# Fitting a minibinder to a beetle phospholipase A2

A phenylalanine, the last of three consecutive aromatic residues, sits in a short helix of our target, a phospholipase A2 from the beetle group Cucujiformia. Our 67-residue minibinder reaches it from both a strand and a helix. All structures and binding effects described here come from prediction rather than experiment.

Target sequence: MRYFFPFVIFSLIYGKSNCVQIIWDNNVDFDSVEVEELGRSDQVRMPNWFFIFPGTKWCGAGNIAEDENDFGEFRDTDKCCRNHDLCPDIIEGYQSKHNLTNPSFFTRLNCECDEEFHKCLKSVNSRVSTQIGQIYFTALGTQCYREDYPIVSCKKYSYLPRRKCKEYELDESKDKVYEWFDVPNY

Starting binder: MWKLRKSFSKDDKTKIKLLSDGNTYGLLFKKDDKSMMVEWTFEDGNPTDEEIDQYMHLMIIAVLQKQ

Folding the sequences together gives this model.
Amino acid sequence: MRYFFPFVIFSLIYGKSNCVQIIWDNNVDFDSVEVEELGRSDQVRMPNWFFIFPGTKWCGAGNIAEDENDFGEFRDTDKCCRNHDLCPDIIEGYQSKHNLTNPSFFTRLNCECDEEFHKCLKSVNSRVSTQIGQIYFTALGTQCYREDYPIVSCKKYSYLPRRKCKEYELDESKDKVYEWFDVPNY
Amino acid sequence: MWKLRKSFSKDDKTKIKLLSDGNTYGLLFKKDDKSMMVEWTFEDGNPTDEEIDQYMHLMIIAVLQKQ
């Protein structure tokens, strides 16, 4: 039996320190996590730009663009993010659509949107596009959905940093349904 | 034991806490009634405040992308 812990190793070498492990848990209770508060700690509402990758206007939570043609310094990467943000077919965290329930905190998209995003970032092939691609596709280990023949099994796996199916066996004798599919690593 | 380093929000529904325990850092997210936590550990024992903030910022962007 193969059992893999999620191991996400990526280097954000800007200083001397490297991150050796990233893990996440969707089953934690925000208010029950025991914390030691040192002094007063008031909650501060951060402006919208705080949630956007520096030098972009579309890469993050929403956008800070004035219109669809407004881009930051990293223009080509930002165009990829804009097109991804405009995906018309999404399932927000924990919501249901197409007889699918998204069990994660992360928004999941129709596979066409994620495939175009992956291709777009690879085509730009910059430091910034690679960082965004690595975080979205490799680190998060998200899934996308599409209407296709029902999944029978996985024919080929990738194992690191998380186990994913690379090649599916589908039952072409049945009607198509919406299914979850792993996004490729970046 | 987690120590609270920063507490902030994006809006009325989305709240975030930065926590630390030695070389391990955590971001605790809440959106409506749902929560998640992401944790990372620095290889050496002495990240600078700037390094911590850069990793925090990147994680927030990744987790909240398309939110």

That phenylalanine is the target's Phe51. The binder's first and fourth strands pair with the target's backbone, while its helix lies along a largely hydrophobic surface. Each variant is built on the working design, the best so far, and compared with it. Mutations always refer to the binder.

## 1. p.Asp44Met

Binder Asp44, in the loop before the helix, has no lasting hold on the target. With methionine there, computed binding is about the same. Met44 reaches target Cys19, but nearby backbone hydrogen bonds rearrange, perhaps offsetting the new contact. The starting binder remains the working design.

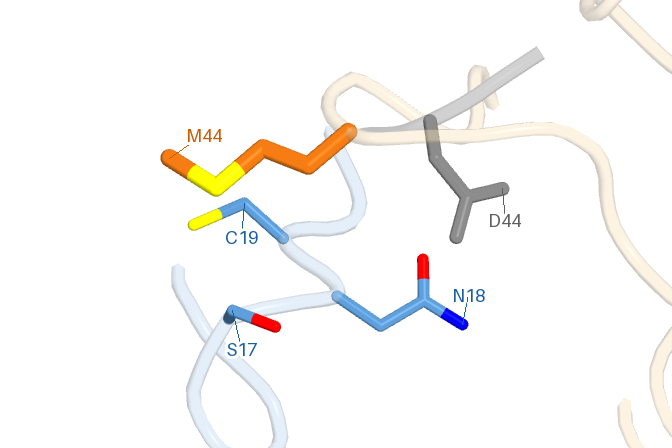
The p.Asp44Met site near target Ser17, Asn18 and Cys19, with the old binder overlaid on the new pose: old side chain gray, new one orange, target residues blue. Here and below, any dashes link polar atoms that lie close in one sampled model; the description keeps to bonds found in a majority of the models.

## 2. p.Val38Trp and p.Asp44Tyr

Val38, on the binder's fourth strand, rests against target Trp24, while Asp44 has no regular partner. Predicted affinity hardly moves, and neither mutation is kept. Trp38 trades Trp24 for the target's Ile22, Ile135, Ala139 and Leu140, and Tyr44 only grazes Asn18. Binder Met59 loses target Ile22, so the tryptophan may partly be taking over a neighbor's job.

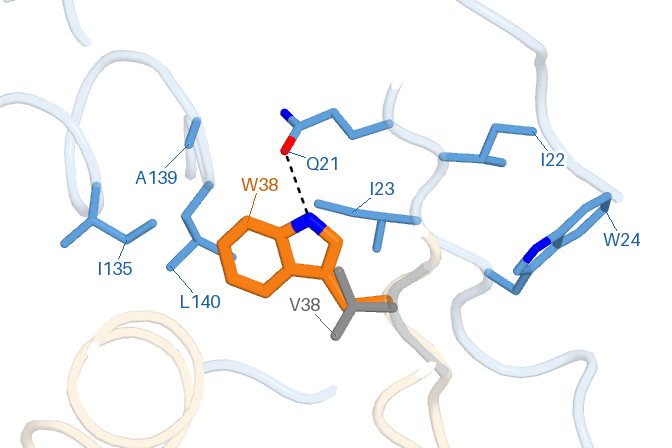
The p.Val38Trp site with target residues Gln21 to Trp24, Ile135, Ala139 and Leu140.

## 3. p.His57Arg

His57, in the binder's helix, hydrogen-bonds to the backbone of target Phe50 and touches Phe50 and Pro54. The arginine variant is more likely to bind, by the model, and becomes the working design.

Arg57 keeps those contacts, leans on target Trp49, and adds hydrogen bonds to the backbone of Trp49 and Ile52. Its long side chain ends in a spread of hydrogen-bond donors, which probably suits the carbonyls at the end of this short target helix.

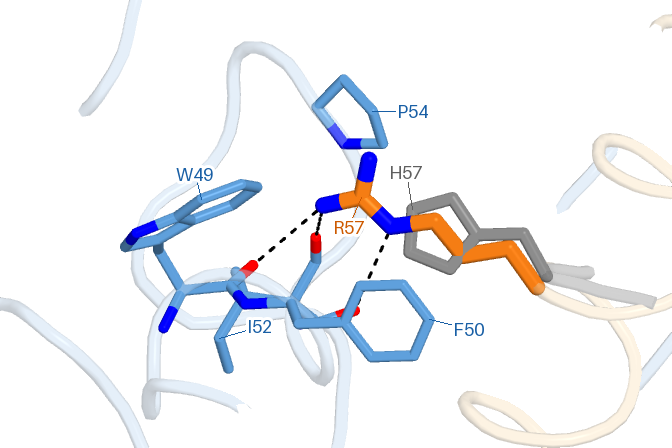
The p.His57Arg site with target Trp49, Phe50, Ile52 and Pro54.

## 4. p.Lys10Ile and p.Leu28Tyr

Lys10, on the binder's first strand, touches target Phe51 and Ala61 and makes a backbone hydrogen bond to Arg45. Leu28, on the third strand, meets target Val28, Phe30 and Val33. Together the mutations bring a large predicted loss and are dropped.

Ile10 no longer reaches Ala61. Tyr28 hydrogen-bonds to the backbone of Val28 but gives up Val33, and binder Lys30 loses its salt bridge to target Asp31. Either mutation could be responsible.

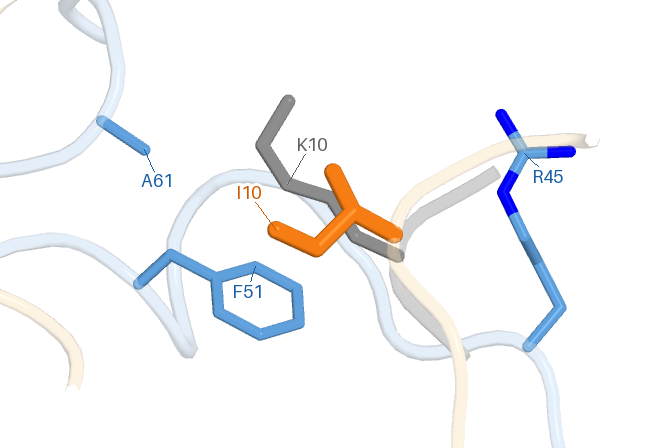
The p.Lys10Ile site with target Arg45, Phe51 and Ala61.

## 5. p.Lys10Phe

Here an aromatic ring replaces the lysine that spans target Phe51 and Ala61. Computed binding goes down, so lysine stays. Phe10 touches both residues, but the backbone hydrogen bond to Arg45 disappears, as does the one from binder Phe8 to target Gln43. The rigid ring may unsettle the strand.

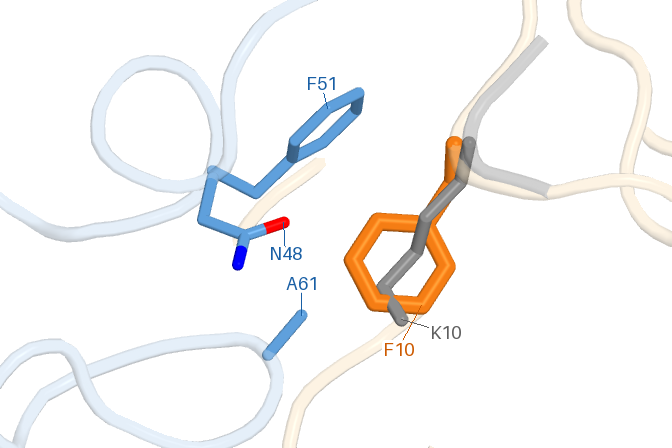
The p.Lys10Phe site with target Asn48, Phe51 and Ala61.

## 6. p.Met36Tyr

Met36, on the binder's fourth strand, lies among the target's Trp24, Phe105 and Phe106. Tyrosine yields no clear predicted gain or loss and is not adopted. It retains those aromatic partners and extends to Asp25 and Asn26, additions that seem to count for little.

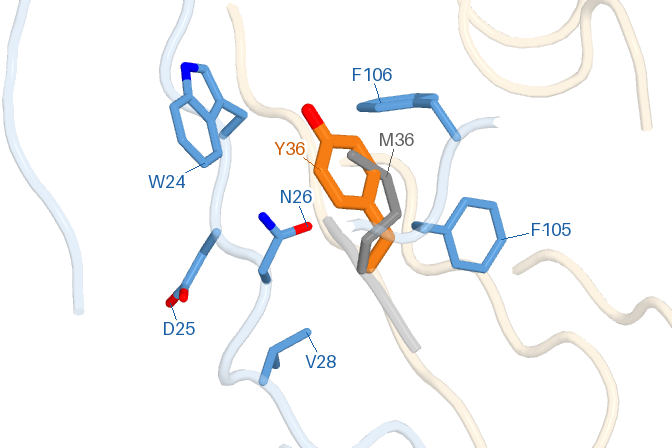
The p.Met36Tyr site with target Trp24, Asp25, Asn26, Val28, Phe105 and Phe106.

## 7. p.Met36His

The same methionine, between target Trp24 and the two phenylalanines, now becomes histidine. Predicted affinity is essentially unchanged, and Met36 remains. His36 exchanges Trp24 for Asp25 while holding Phe105 and Phe106, suggesting that this position accepts some polarity.

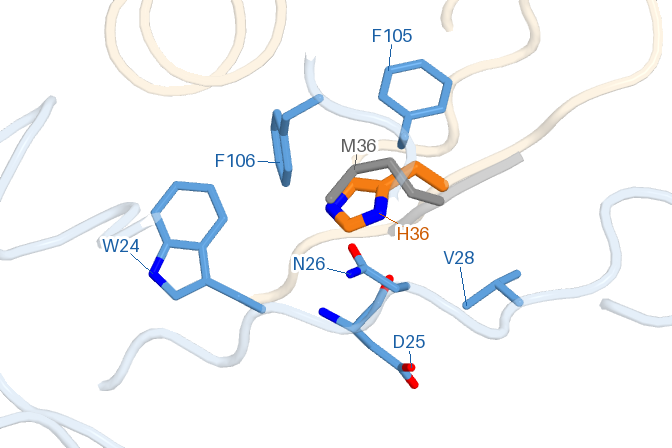
The p.Met36His site with target Trp24, Asp25, Asn26, Val28, Phe105 and Phe106.

## 8. p.Lys10Ile

This time isoleucine alone replaces Lys10, the binder's link to target Arg45, Phe51 and Ala61. The variant is far less likely to bind, by the model, and is discarded.

Ile10 holds only Phe51. This mutation is therefore enough to produce a loss like that in variant 4, leaving the effect of Tyr28 unknown. A short, branched side chain probably cannot match lysine's flexible reach, though the missing charge may also matter.

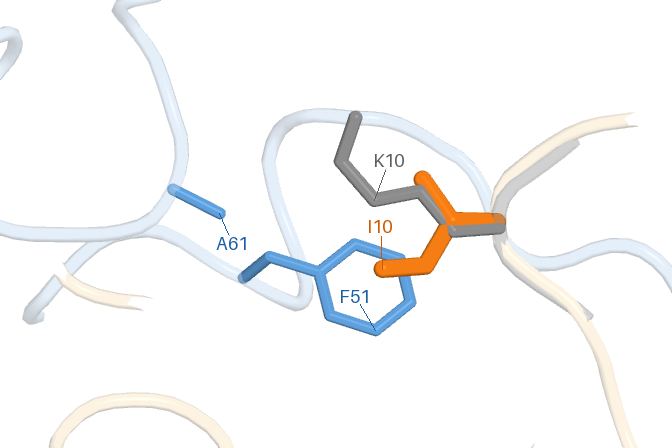
The p.Lys10Ile site with target Phe51 and Ala61.

## 9. p.Glu39Asp

Binder Glu39, on the fourth strand, pairs through its backbone with target Ile23. Shortening it leaves computed binding level, and the working design stands. Asp39 preserves the pairing and forms a salt bridge with target Arg2. Such bridges often add little when they compete with water.

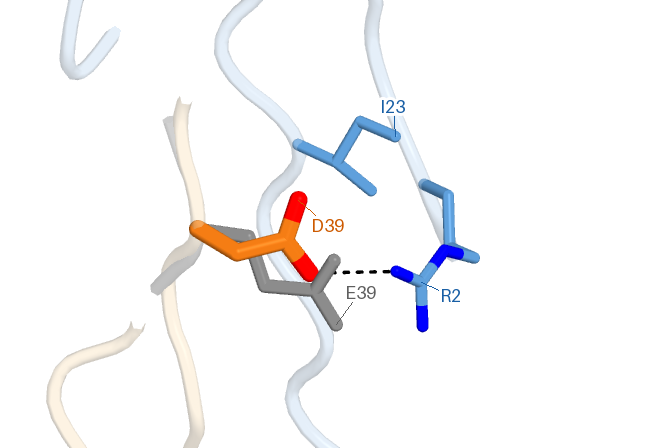
The p.Glu39Asp site with target Arg2 and Ile23.

## 10. p.Leu64Val

Leu64, near the end of the binder's helix, presses against target Phe51. With valine, predicted affinity decreases sharply, so leucine is retained.

Val64 still touches Phe51 and adds Ala61, so its contacts alone do not explain the drop. Valine is shorter and less comfortable in a helix, and it may shift this one: binder Leu58 loses target Ile13, and binder Ala62 loses Ile135.

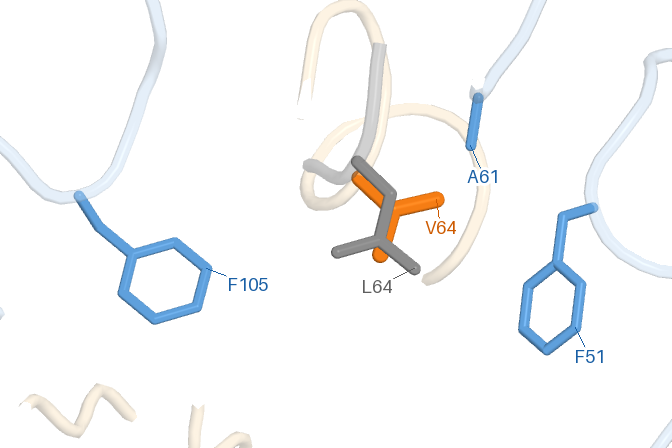
The p.Leu64Val site with target Phe51, Ala61 and Phe105.

## 11. p.Phe8Met and p.Pro47Ile

In the working design, first-strand Phe8 touches target Met46 and makes a backbone hydrogen bond to Gln43. Pro47, in the loop before the binder's helix, stays clear of the target. Computed binding goes up, and both mutations join Arg57 in the working design.

Met8 gives up the hydrogen bond but lies against both Met46 and Phe50, while Ile47 remains away from the interface. Flexible methionine may fit this hydrophobic patch better, or replacing proline may help the loop position the helix. Neither is tested alone, so the credit stays with the pair.

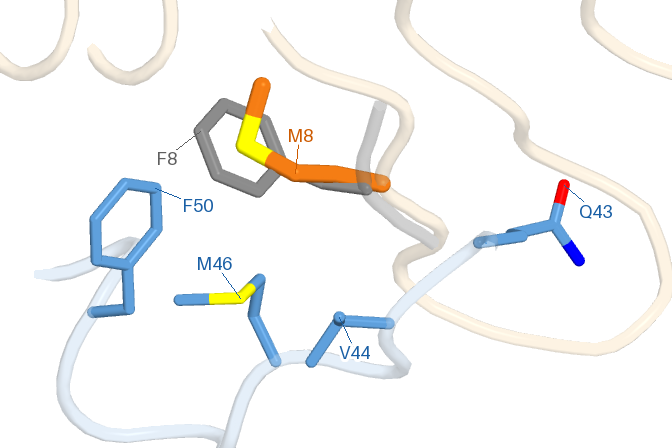
The p.Phe8Met site with target Gln43, Val44, Met46 and Phe50.

## 12. p.Lys17Arg

Lys17, on the binder's second strand, lies against target Phe30. The model finds the arginine variant about equally likely to bind, and it is not carried forward. Arg17 meets the same ring, which either long, positive side chain can apparently cover.

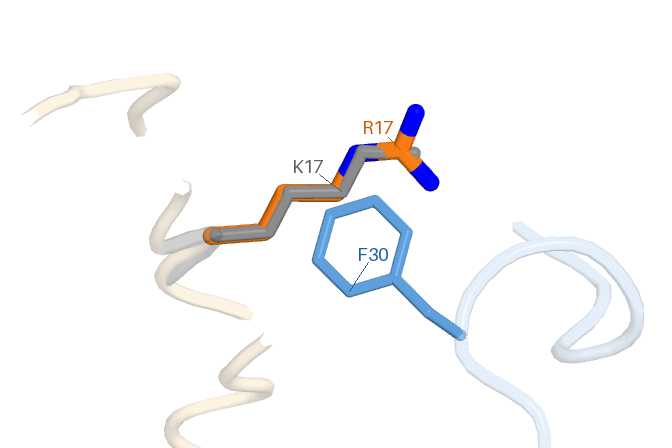
The p.Lys17Arg site with target Phe30.

## 13. p.Lys10Phe and p.Met59Phe

Binder Lys10 still contacts target Arg45, Phe51 and Ala61, and Met59, in the helix, now touches Trp24. The double mutation is a predicted draw, so the working design is unchanged.

Phe10 keeps lysine's partners this time, including the backbone bond. Phe59 spreads across the target's Leu12, Ile22, Trp24 and Ile135. That wider contact might offset the cost seen in variant 5, but the working design has also changed since then.

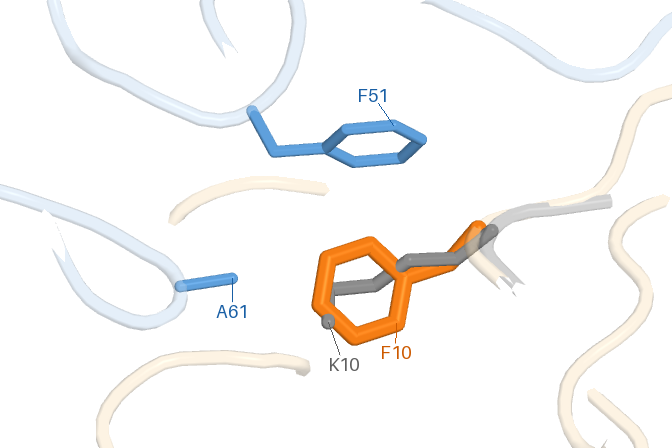
The p.Lys10Phe site with target Phe51 and Ala61.

## 14. p.Glu39Thr

Threonine removes the charge of binder Glu39, the backbone partner of target Ile23. Computed binding holds steady, and glutamate stays. Thr39 pairs in the same way, so, as with aspartate, the backbone appears to do the work.

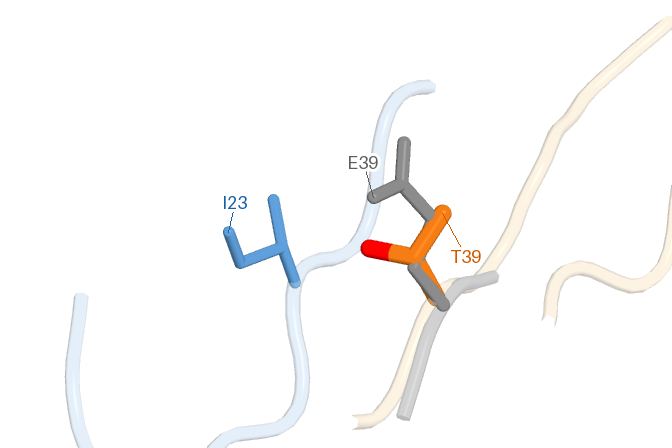
The p.Glu39Thr site with target Ile23.

## 15. p.Leu4Met and p.Ser35Thr

First-strand Leu4 pairs with the backbone of target Glu36 and touches Glu37 and Ser41. Fourth-strand Ser35 nestles against target Val28, Asp29 and Phe30, hydrogen-bonding to the backbone of Phe30. Predicted affinity decreases, and both mutations are set aside.

Met4 keeps only its backbone pairing, and Thr35 only hydrogen-bonds to the backbone of Val28. Farther along, binder Met37 and Glu39 lose their pairing with target Asp25 and Ile23. Threonine's extra methyl may push the strand out of place, although Met4 could contribute to the loss.

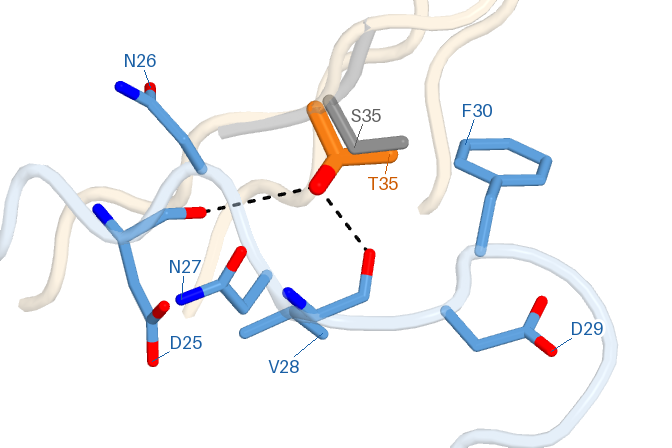
The p.Ser35Thr site with target residues Asp25 to Phe30.

## 16. p.Lys30Ala

Lys30, on the binder's third strand, touches target Phe30 and forms a salt bridge with Asp31. Trimming it makes little difference to computed binding, and the mutation is not kept. Ala30 still meets Phe30, so the bridge looks dispensable.

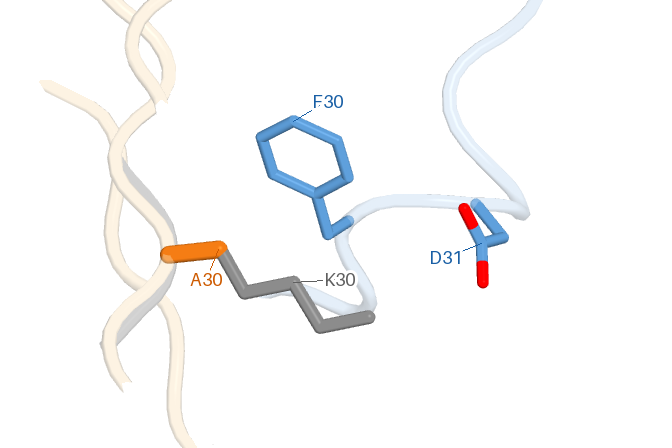
The p.Lys30Ala site with target Phe30 and Asp31.

## 17. p.Leu64Phe

Leu64 in the binder's helix now contacts both Phe51 and Phe105 of the target. Predicted affinity with phenylalanine is much the same, and leucine remains. Phe64 touches the same rings. Set beside valine, this suggests that the position needs a hydrophobic side chain with at least leucine's reach.

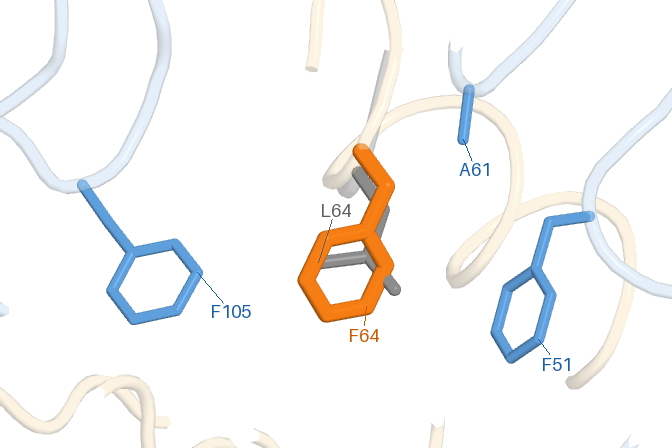
The p.Leu64Phe site with target Phe51, Ala61 and Phe105.

## What this target wants

The best design is variant 11, which carries p.Phe8Met, p.Pro47Ile and p.His57Arg. It has a confidently modelled interface and higher predicted affinity than the starting binder.

Final binder: MWKLRKSMSKDDKTKIKLLSDGNTYGLLFKKDDKSMMVEWTFEDGNITDEEIDQYMRLMIIAVLQKQ

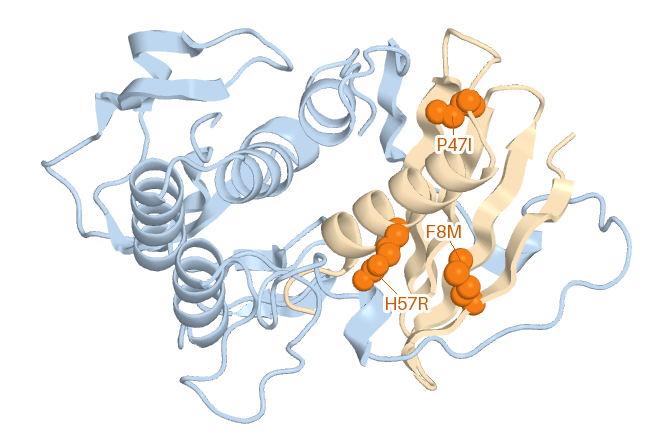
The final complex, with the target pale blue, the binder pale orange and the side chains changed from the start as orange spheres.

The predictions favor careful fitting around the target's Trp49, Phe50 and Phe51. Arginine at binder position 57 supplies hydrogen bonds to the backbone there. Long, flexible Lys10 and a leucine or phenylalanine at 64 flank Phe51. Met8, against target Met46 and Phe50, is favored together with Ile47.

Elsewhere, the predictions favor preserving the strand pairing, with Leu4 and the small Ser35 left in place. Binder positions 17, 30, 36, 39 and 44 tolerate the replacements tried, and neither adding nor removing a salt bridge clearly changes computed binding. The main things to avoid are isoleucine at 10 and valine at 64: beside target Phe51, both of these short, branched side chains bring large predicted losses.